# Tuning a minibinder against a Streptomyces PucR family regulator

The target is a PucR family transcriptional regulator from an unclassified Streptomyces, and the sequence used here may be just one domain of it. The binding site is a mostly helical surface that mixes hydrophobic and charged side chains, with loops at its edges.

Target sequence: MSAPSQAPDEYLRELEPALVRKLSAAVERVRGLSPVDRPDRQTVNDAFVQLSSGLRELCEAFSGCGHPGVAGVVRAGWRLLDSPRLPTTSWGDSATRWHLRSLGVETWALLDVATAWEAGR

Starting binder: MSEATRRLLAEDPDMAAFLSLLDDPDKPPSAVFPPAGSPGASLYDVEGAVERNQEWLRPIEARLSPEDADELADRLLRAFERQVRWAIRDL

The binder has 91 residues and meets the target mainly through its third and fourth helices. Every structure and binding outcome here is a computer prediction, with no laboratory measurement behind it. Each mutant is built from the best design so far and compared with it. Substitutions are always in the binder, and their contact partners belong to the target.

## Phe80Ile and Glu81Gln

Changing phenylalanine 80 to isoleucine and glutamate 81 to glutamine, both in helix 4, gives a predicted loss. The phenylalanine ring lies across the target's Ser102, Val105 and Glu106, whereas isoleucine reaches only Val105. Glutamine adds contact with Trp108 but lacks the charge for glutamate's salt bridge to Arg31. Either substitution could be responsible.

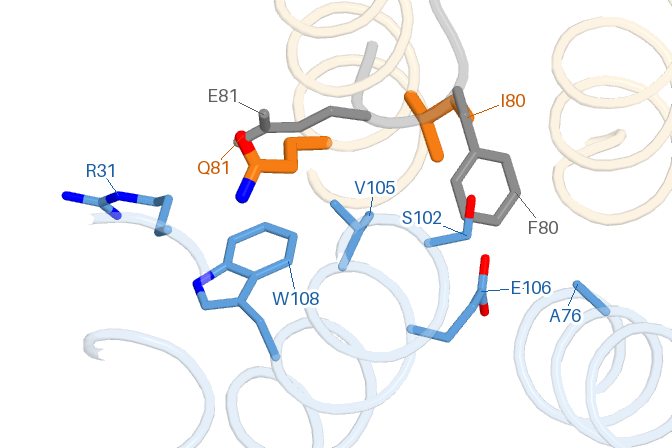
Phenylalanine 80 to isoleucine and glutamate 81 to glutamine near target Arg31 and Val105, with old side chains gray, new ones orange and target residues blue. These views use one predicted model apiece and draw its polar contacts as dashes; the text goes by what most predictions agree on, which may be fewer bonds.

## Gln54Leu and Glu81Met

Glutamine 54 to leucine, with glutamate 81 to methionine, is also a predicted loss. In helix 3, leucine still rests on the target's Trp98 but cannot make glutamine's hydrogen bonds to Ser83 and His99. Methionine trades the Arg31 salt bridge for contact with Trp108 and Ala109, and the binder shifts. The added hydrophobic contact apparently does not repay the missing polar bonds.

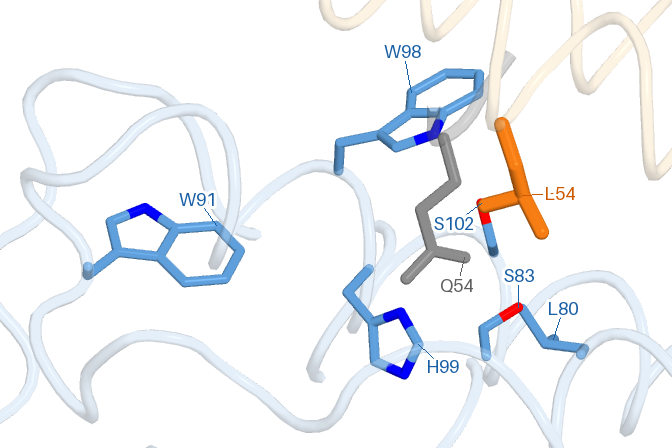
Glutamine 54 to leucine beside target Ser83, Trp98 and His99.

## Glu47Phe, Glu61Arg and Val84Gln

A large predicted loss follows from glutamate 47 to phenylalanine, glutamate 61 to arginine and valine 84 to glutamine. In helix 3, position 47 gives up salt bridges to the target's Arg75 and Arg79, and position 61 loses hydrogen bonds to the backbone from Asp93 to Ala95. In helix 4, glutamine hydrogen bonds to Glu106 where valine sat against Val105. The binder moves, plausibly because helix 3 is loosened at both ends.

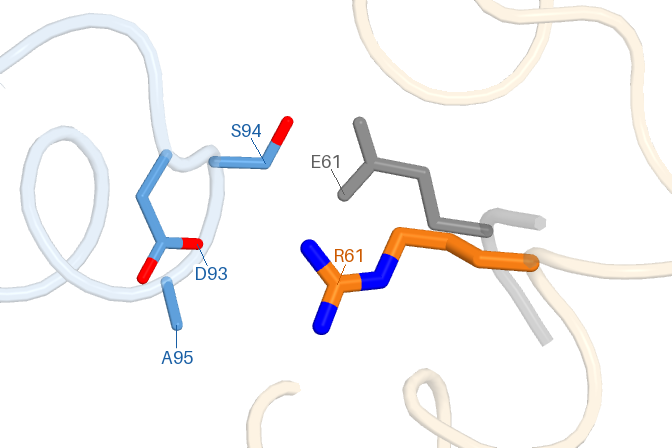
Glutamate 61 to arginine near target Asp93, Ser94 and Ala95, with the old binder overlaid on the new pose.

## Glu51Pro and Ala73Lys

Glutamate 51 to proline and alanine 73 to lysine produce a predicted loss. Proline touches the target's Arg79 without glutamate's salt bridge, and may strain helix 3. In helix 4, lysine keeps alanine's contact with Trp98 and hydrogen bonds to Ser94, but its length may be awkward here. The binder settles into a different position.

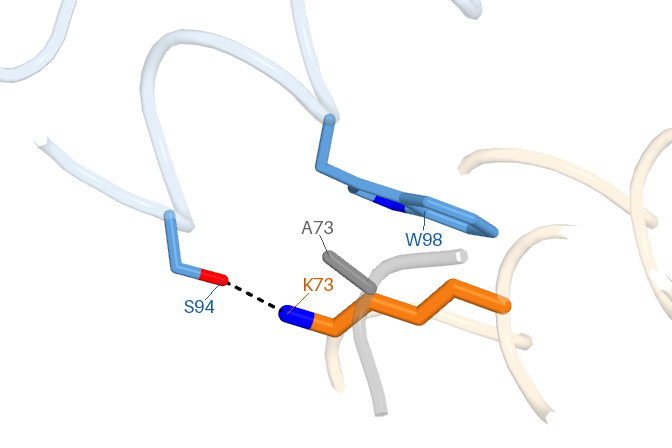
Alanine 73 to lysine beside target Ser94 and Trp98.

## Val50Ala, Leu76Lys and Asp90Asn

Together, valine 50 to alanine, leucine 76 to lysine and aspartate 90 to asparagine bring a large predicted loss. No reliable binding arrangement emerges, leaving only the old contacts as clues. In helix 3, valine nestles against the target's Ala76, Arg79 and Leu80, a patch alanine would cover less well. The binder's Leu76 only grazes Trp98, while its Asp90, in the final loop, hydrogen bonds to His67.

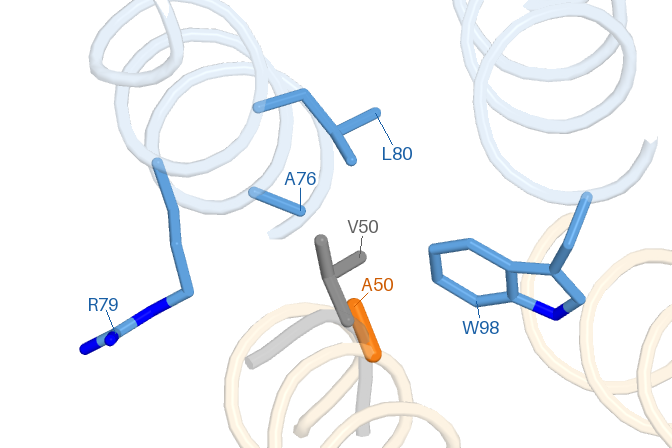
Valine 50 to alanine near target Ala76, Arg79 and Leu80.

## Glu81Asp and Val84Asp

Glutamate 81 to aspartate plus valine 84 to aspartate is a large predicted loss too. Both original side chains lean on the target's Val105, and the mutant has no dependable modelled placement. Aspartate may be too short to reach Arg31 from position 81, and at position 84 it would put a charge against a hydrophobic surface.

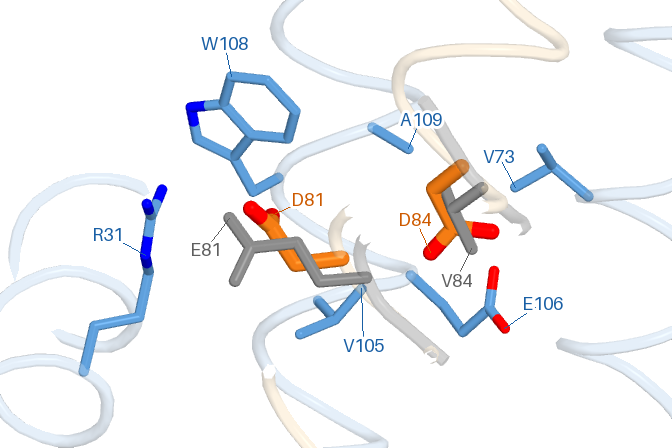
Valine 84 to aspartate and glutamate 81 to aspartate near target Arg31, Val73 and Val105.

## Val50Trp and Asp74Gln

With valine 50 to tryptophan and aspartate 74 to glutamine, the predicted loss is large. Tryptophan keeps contact with the target's Ala76 and Leu80 and extends to Ser102, but the binder shifts and its Gln54 loses the bonds to Ser83 and His99. The ring may be too bulky. In helix 4, neutral glutamine only brushes Arg101, aspartate's salt bridge partner.

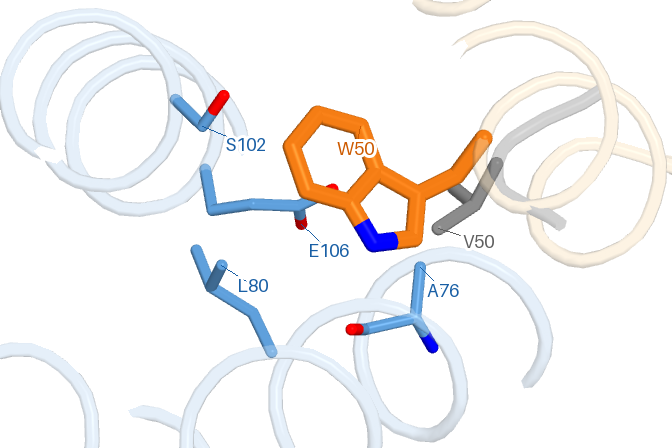
Valine 50 to tryptophan near target Ala76, Leu80 and Ser102, with the old binder overlaid on the new pose.

## Gln54Glu and Arg85Glu

Glutamine 54 to glutamate and arginine 85 to glutamate deliver a predicted gain. Position 54 exchanges its hydrogen bonds for a salt bridge with the target's Arg79, although the binder's Glu47 loses its own bridge to that arginine. In helix 4, position 85 still lies against Trp108 but no longer holds a positive charge near Arg31.

Both substitutions plausibly suit the site's arginines, and their shares of the gain cannot be separated. Both are carried forward in the new best design so far.

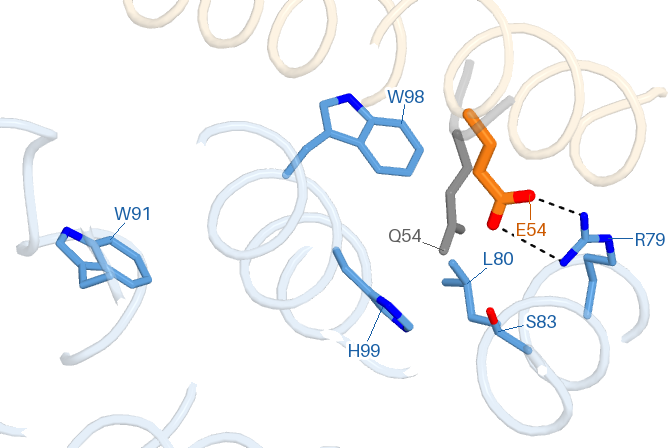
Glutamine 54 to glutamate near target Arg79, Ser83 and Trp98.

## Tyr44Ala and Arg58Tyr

Tyrosine 44 to alanine, paired with arginine 58 to tyrosine, yields a predicted loss. Position 44, in a loop, has no lasting target contact either way. In helix 3, tyrosine removes a like-charge pairing with the target's Arg85 and lies against that residue, Trp91 and Ala95. This looks helpful, so the local contacts do not explain the result, though helix 4 loses contact with Ser102 and Trp98.

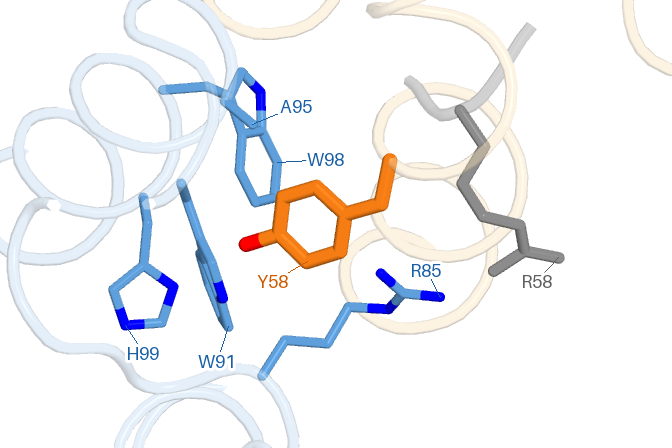
Arginine 58 to tyrosine beside target Arg85, Trp91 and Ala95.

## Arg58Trp and Leu77Asn

The mutant combining arginine 58 to tryptophan with leucine 77 to asparagine shows a predicted loss. Tryptophan replaces the repulsion from the target's Arg85 with packing against it and Trp91. In helix 4, leucine fits against Trp98, Arg101 and Ser102, while asparagine hydrogen bonds to Ser102 and the Trp98 backbone. Those bonds may not cover the cost of taking a polar group out of water.

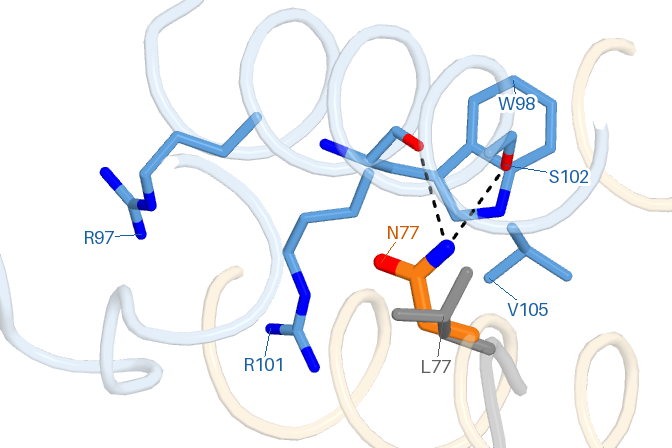
Leucine 77 to asparagine among target Trp98, Arg101 and Ser102.

## Glu47Phe, Val84Leu and Asp90Met

Glutamate 47 to phenylalanine, valine 84 to leucine and aspartate 90 to methionine cause a large predicted loss. The complex is too uncertain for new contacts to be read. Phenylalanine cannot keep the salt bridge to the target's Arg75, and leucine may crowd valine's spot beside Val105. The binder's Asp90 has little to lose, since by now it only skims His67.

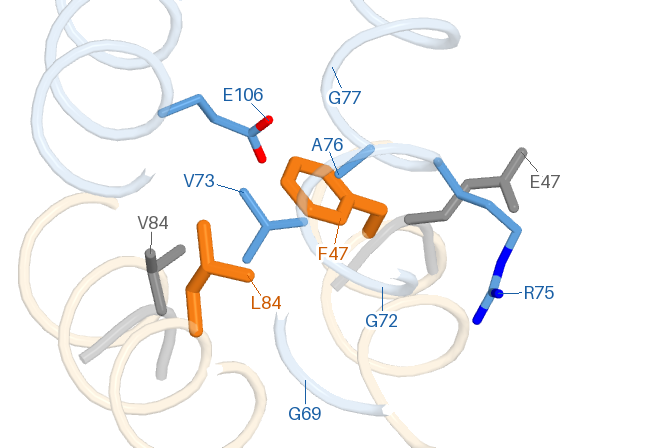
Glutamate 47 to phenylalanine and valine 84 to leucine near target Val73, Arg75 and Ala76, with the mutant overlaid on the earlier design's pose.

## Arg58Tyr, Ile88Met and Leu91Val

Arginine 58 to tyrosine, isoleucine 88 to methionine and leucine 91 to valine add up to a predicted loss. Tyrosine again rests on the target's Arg85 and Ala95. Methionine, late in helix 4, adds Val73 to isoleucine's partners Ala109 and Val113. The terminal valine meets His67, Val70 and Val113, where leucine only grazed His67. These added contacts leave the result unexplained, although the binder's Leu77 and Phe80 both slip off Trp98.

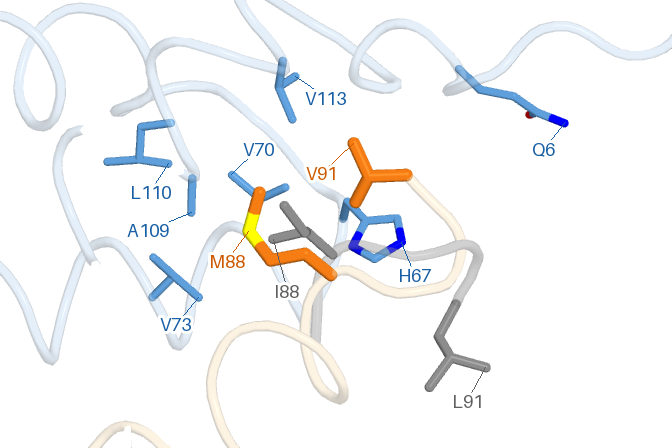
Isoleucine 88 to methionine and leucine 91 to valine near target His67, Val70, Val73 and Val113.

## Asn53Ser and Glu61Arg

A predicted loss comes with asparagine 53 to serine and glutamate 61 to arginine. Serine, in helix 3, keeps asparagine's contact with the target's Trp98. Arginine removes a like-charge pairing with Asp93 and hydrogen bonds to Ser94, but forfeits glutamate's bonds to the Ser94 and Ala95 backbone. A carboxylate can accept hydrogen bonds from the backbone at the start of a helix, which may matter more than the nearby charge.

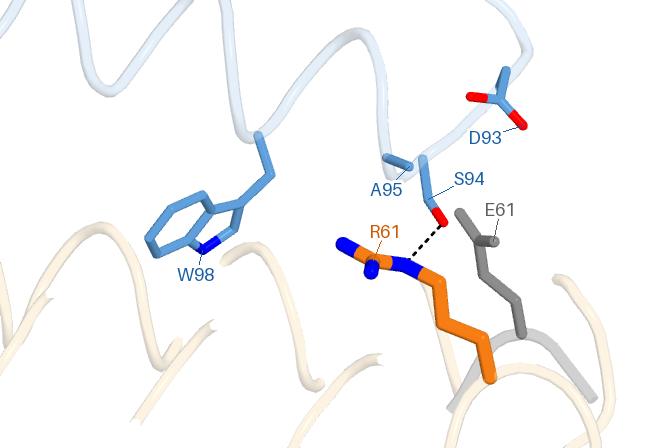
Glutamate 61 to arginine beside target Asp93, Ser94 and Ala95.

## Glu54Gly, Leu57Phe and Glu61Val

Substituting glutamate 54 to glycine, leucine 57 to phenylalanine and glutamate 61 to valine leads to a large predicted loss. Glycine gives up the salt bridge to the target's Arg79, phenylalanine fails to hold leucine's place on Ala95 and Trp98, and valine cannot hydrogen bond to the backbone around Ser94. Much of helix 3's hold seems to go at once.

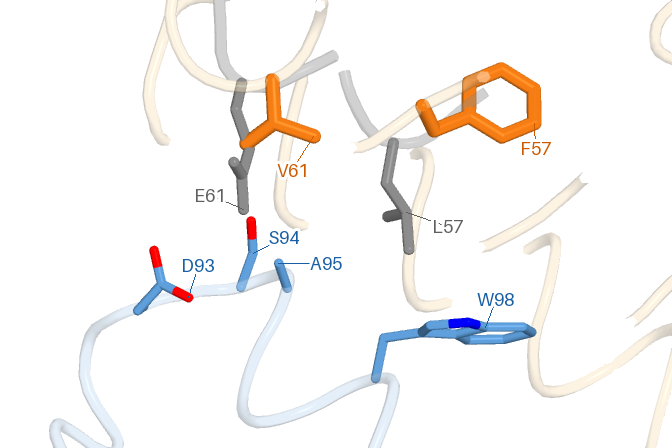
Glutamate 61 to valine and leucine 57 to phenylalanine near target Ser94, Ala95 and Trp98.

## Tyr44Met, Glu47Ala and Glu54Val

For tyrosine 44 to methionine, glutamate 47 to alanine and glutamate 54 to valine, the result is a large predicted loss. Position 44 still makes no stable contact. Alanine touches the target's Arg75 without a salt bridge, and valine loses the bridge to Arg79, only brushing Ser83 and Trp98. Depriving both arginines of those acidic partners is the likeliest cause.

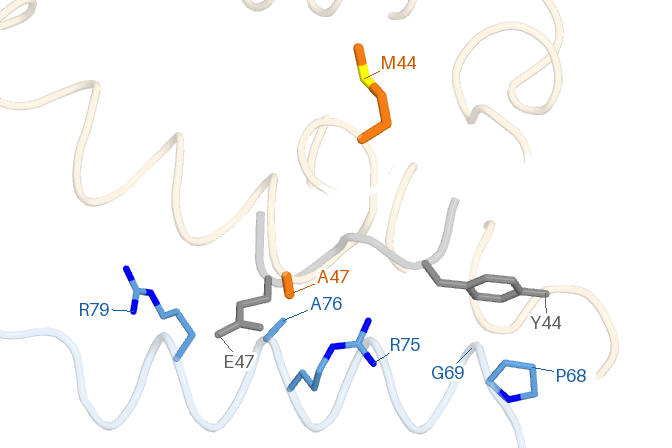
Glutamate 47 to alanine and tyrosine 44 to methionine near target Arg75, Ala76 and Arg79.

## Val46Pro, Asn53Ser and Arg58Glu

Valine 46 to proline, asparagine 53 to serine and arginine 58 to glutamate give a predicted gain. Proline sits early in helix 3, where its ring is usually better tolerated, and touches the target's Gly72 in place of Ala76. Serine stays on Trp98. Glutamate turns the repulsion from the target's Arg85 into a salt bridge, which neither aromatic replacement could form.

That charge reversal is an appealing explanation, but no mutant isolates it. All three substitutions join the best design so far.

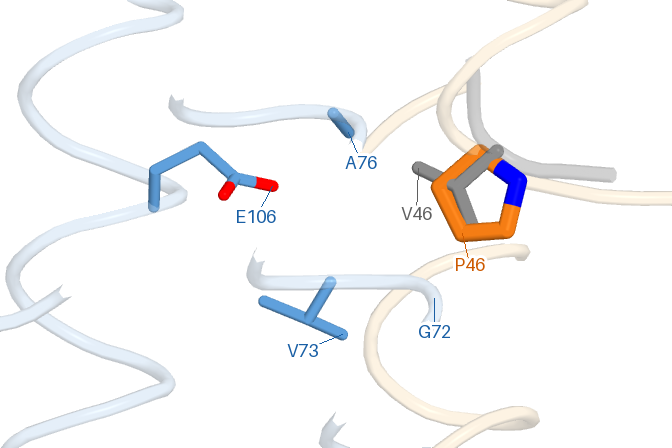
Valine 46 to proline beside target Gly72 and Ala76.

## Glu47Tyr and Leu76Phe

Glutamate 47 to tyrosine with leucine 76 to phenylalanine results in a large predicted loss. Tyrosine spreads over the target's Arg75, Ala76 and Arg79 but loses the Arg75 salt bridge. Phenylalanine, like leucine, hardly reaches Trp98. Farther away, the binder's Glu61 and Asp70 lose hydrogen bonds to Ser94. Packing at position 47 seems a poor replacement for charge.

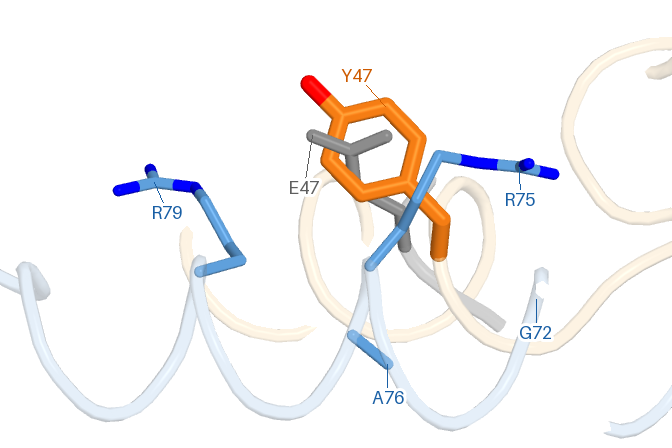
Glutamate 47 to tyrosine near target Arg75, Ala76 and Arg79.

## The final design

The best design overall carries valine 46 to proline, asparagine 53 to serine, glutamine 54 to glutamate, arginine 58 to glutamate and arginine 85 to glutamate. It shows a large predicted gain over the start, and its interface is modelled with confidence.

Final binder: MSEATRRLLAEDPDMAAFLSLLDDPDKPPSAVFPPAGSPGASLYDPEGAVERSEEWLEPIEARLSPEDADELADRLLRAFERQVEWAIRDL

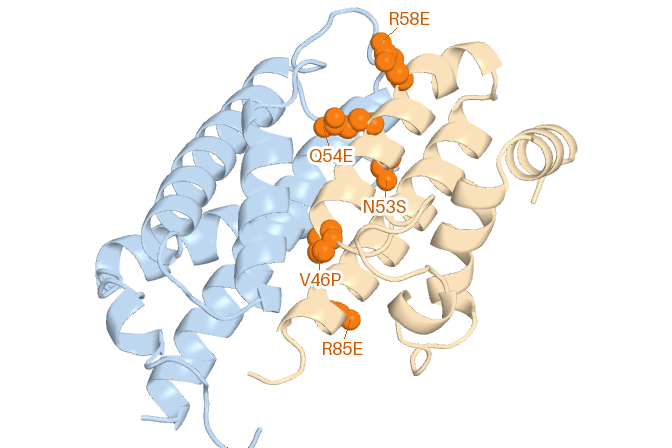
The whole final complex, with the target pale blue, the binder pale orange and side chains that differ from the start as orange spheres.

## What this target wants from a binder

The predictions favor acidic side chains facing the target's arginines. The binder's Glu47, Glu54 and Glu58 pair with the target's Arg75, Arg79 and Arg85, and its Asp70 and Asp74 pair with Arg97 and Arg101. Glutamate is also favored at binder position 85, in place of a positive charge near the target's Arg31, and at position 61, which hydrogen bonds to the target's backbone from Gly92 to Ser94.

Between these polar contacts, the predictions favor well-fitted hydrophobic side chains. The binder's Val50 meets the target's Leu80, Leu57 rests on Trp98, Leu77 lies along Arg101 and Ser102, Phe80 and Val84 cover Val105, and Ile88 reaches Val70, Ala109 and Val113.

Every mutant that replaces the binder's Glu47, Val50 or Val84 is a large predicted loss, and every one that replaces Glu61 or Glu81 is a predicted loss of some size. Those substitutions always come with others, so the lessons are inferences. With that caution, the predictions argue against removing these glutamates, resizing the two valines, putting polar groups on the hydrophobic patches, or using an aromatic ring where a salt bridge can form.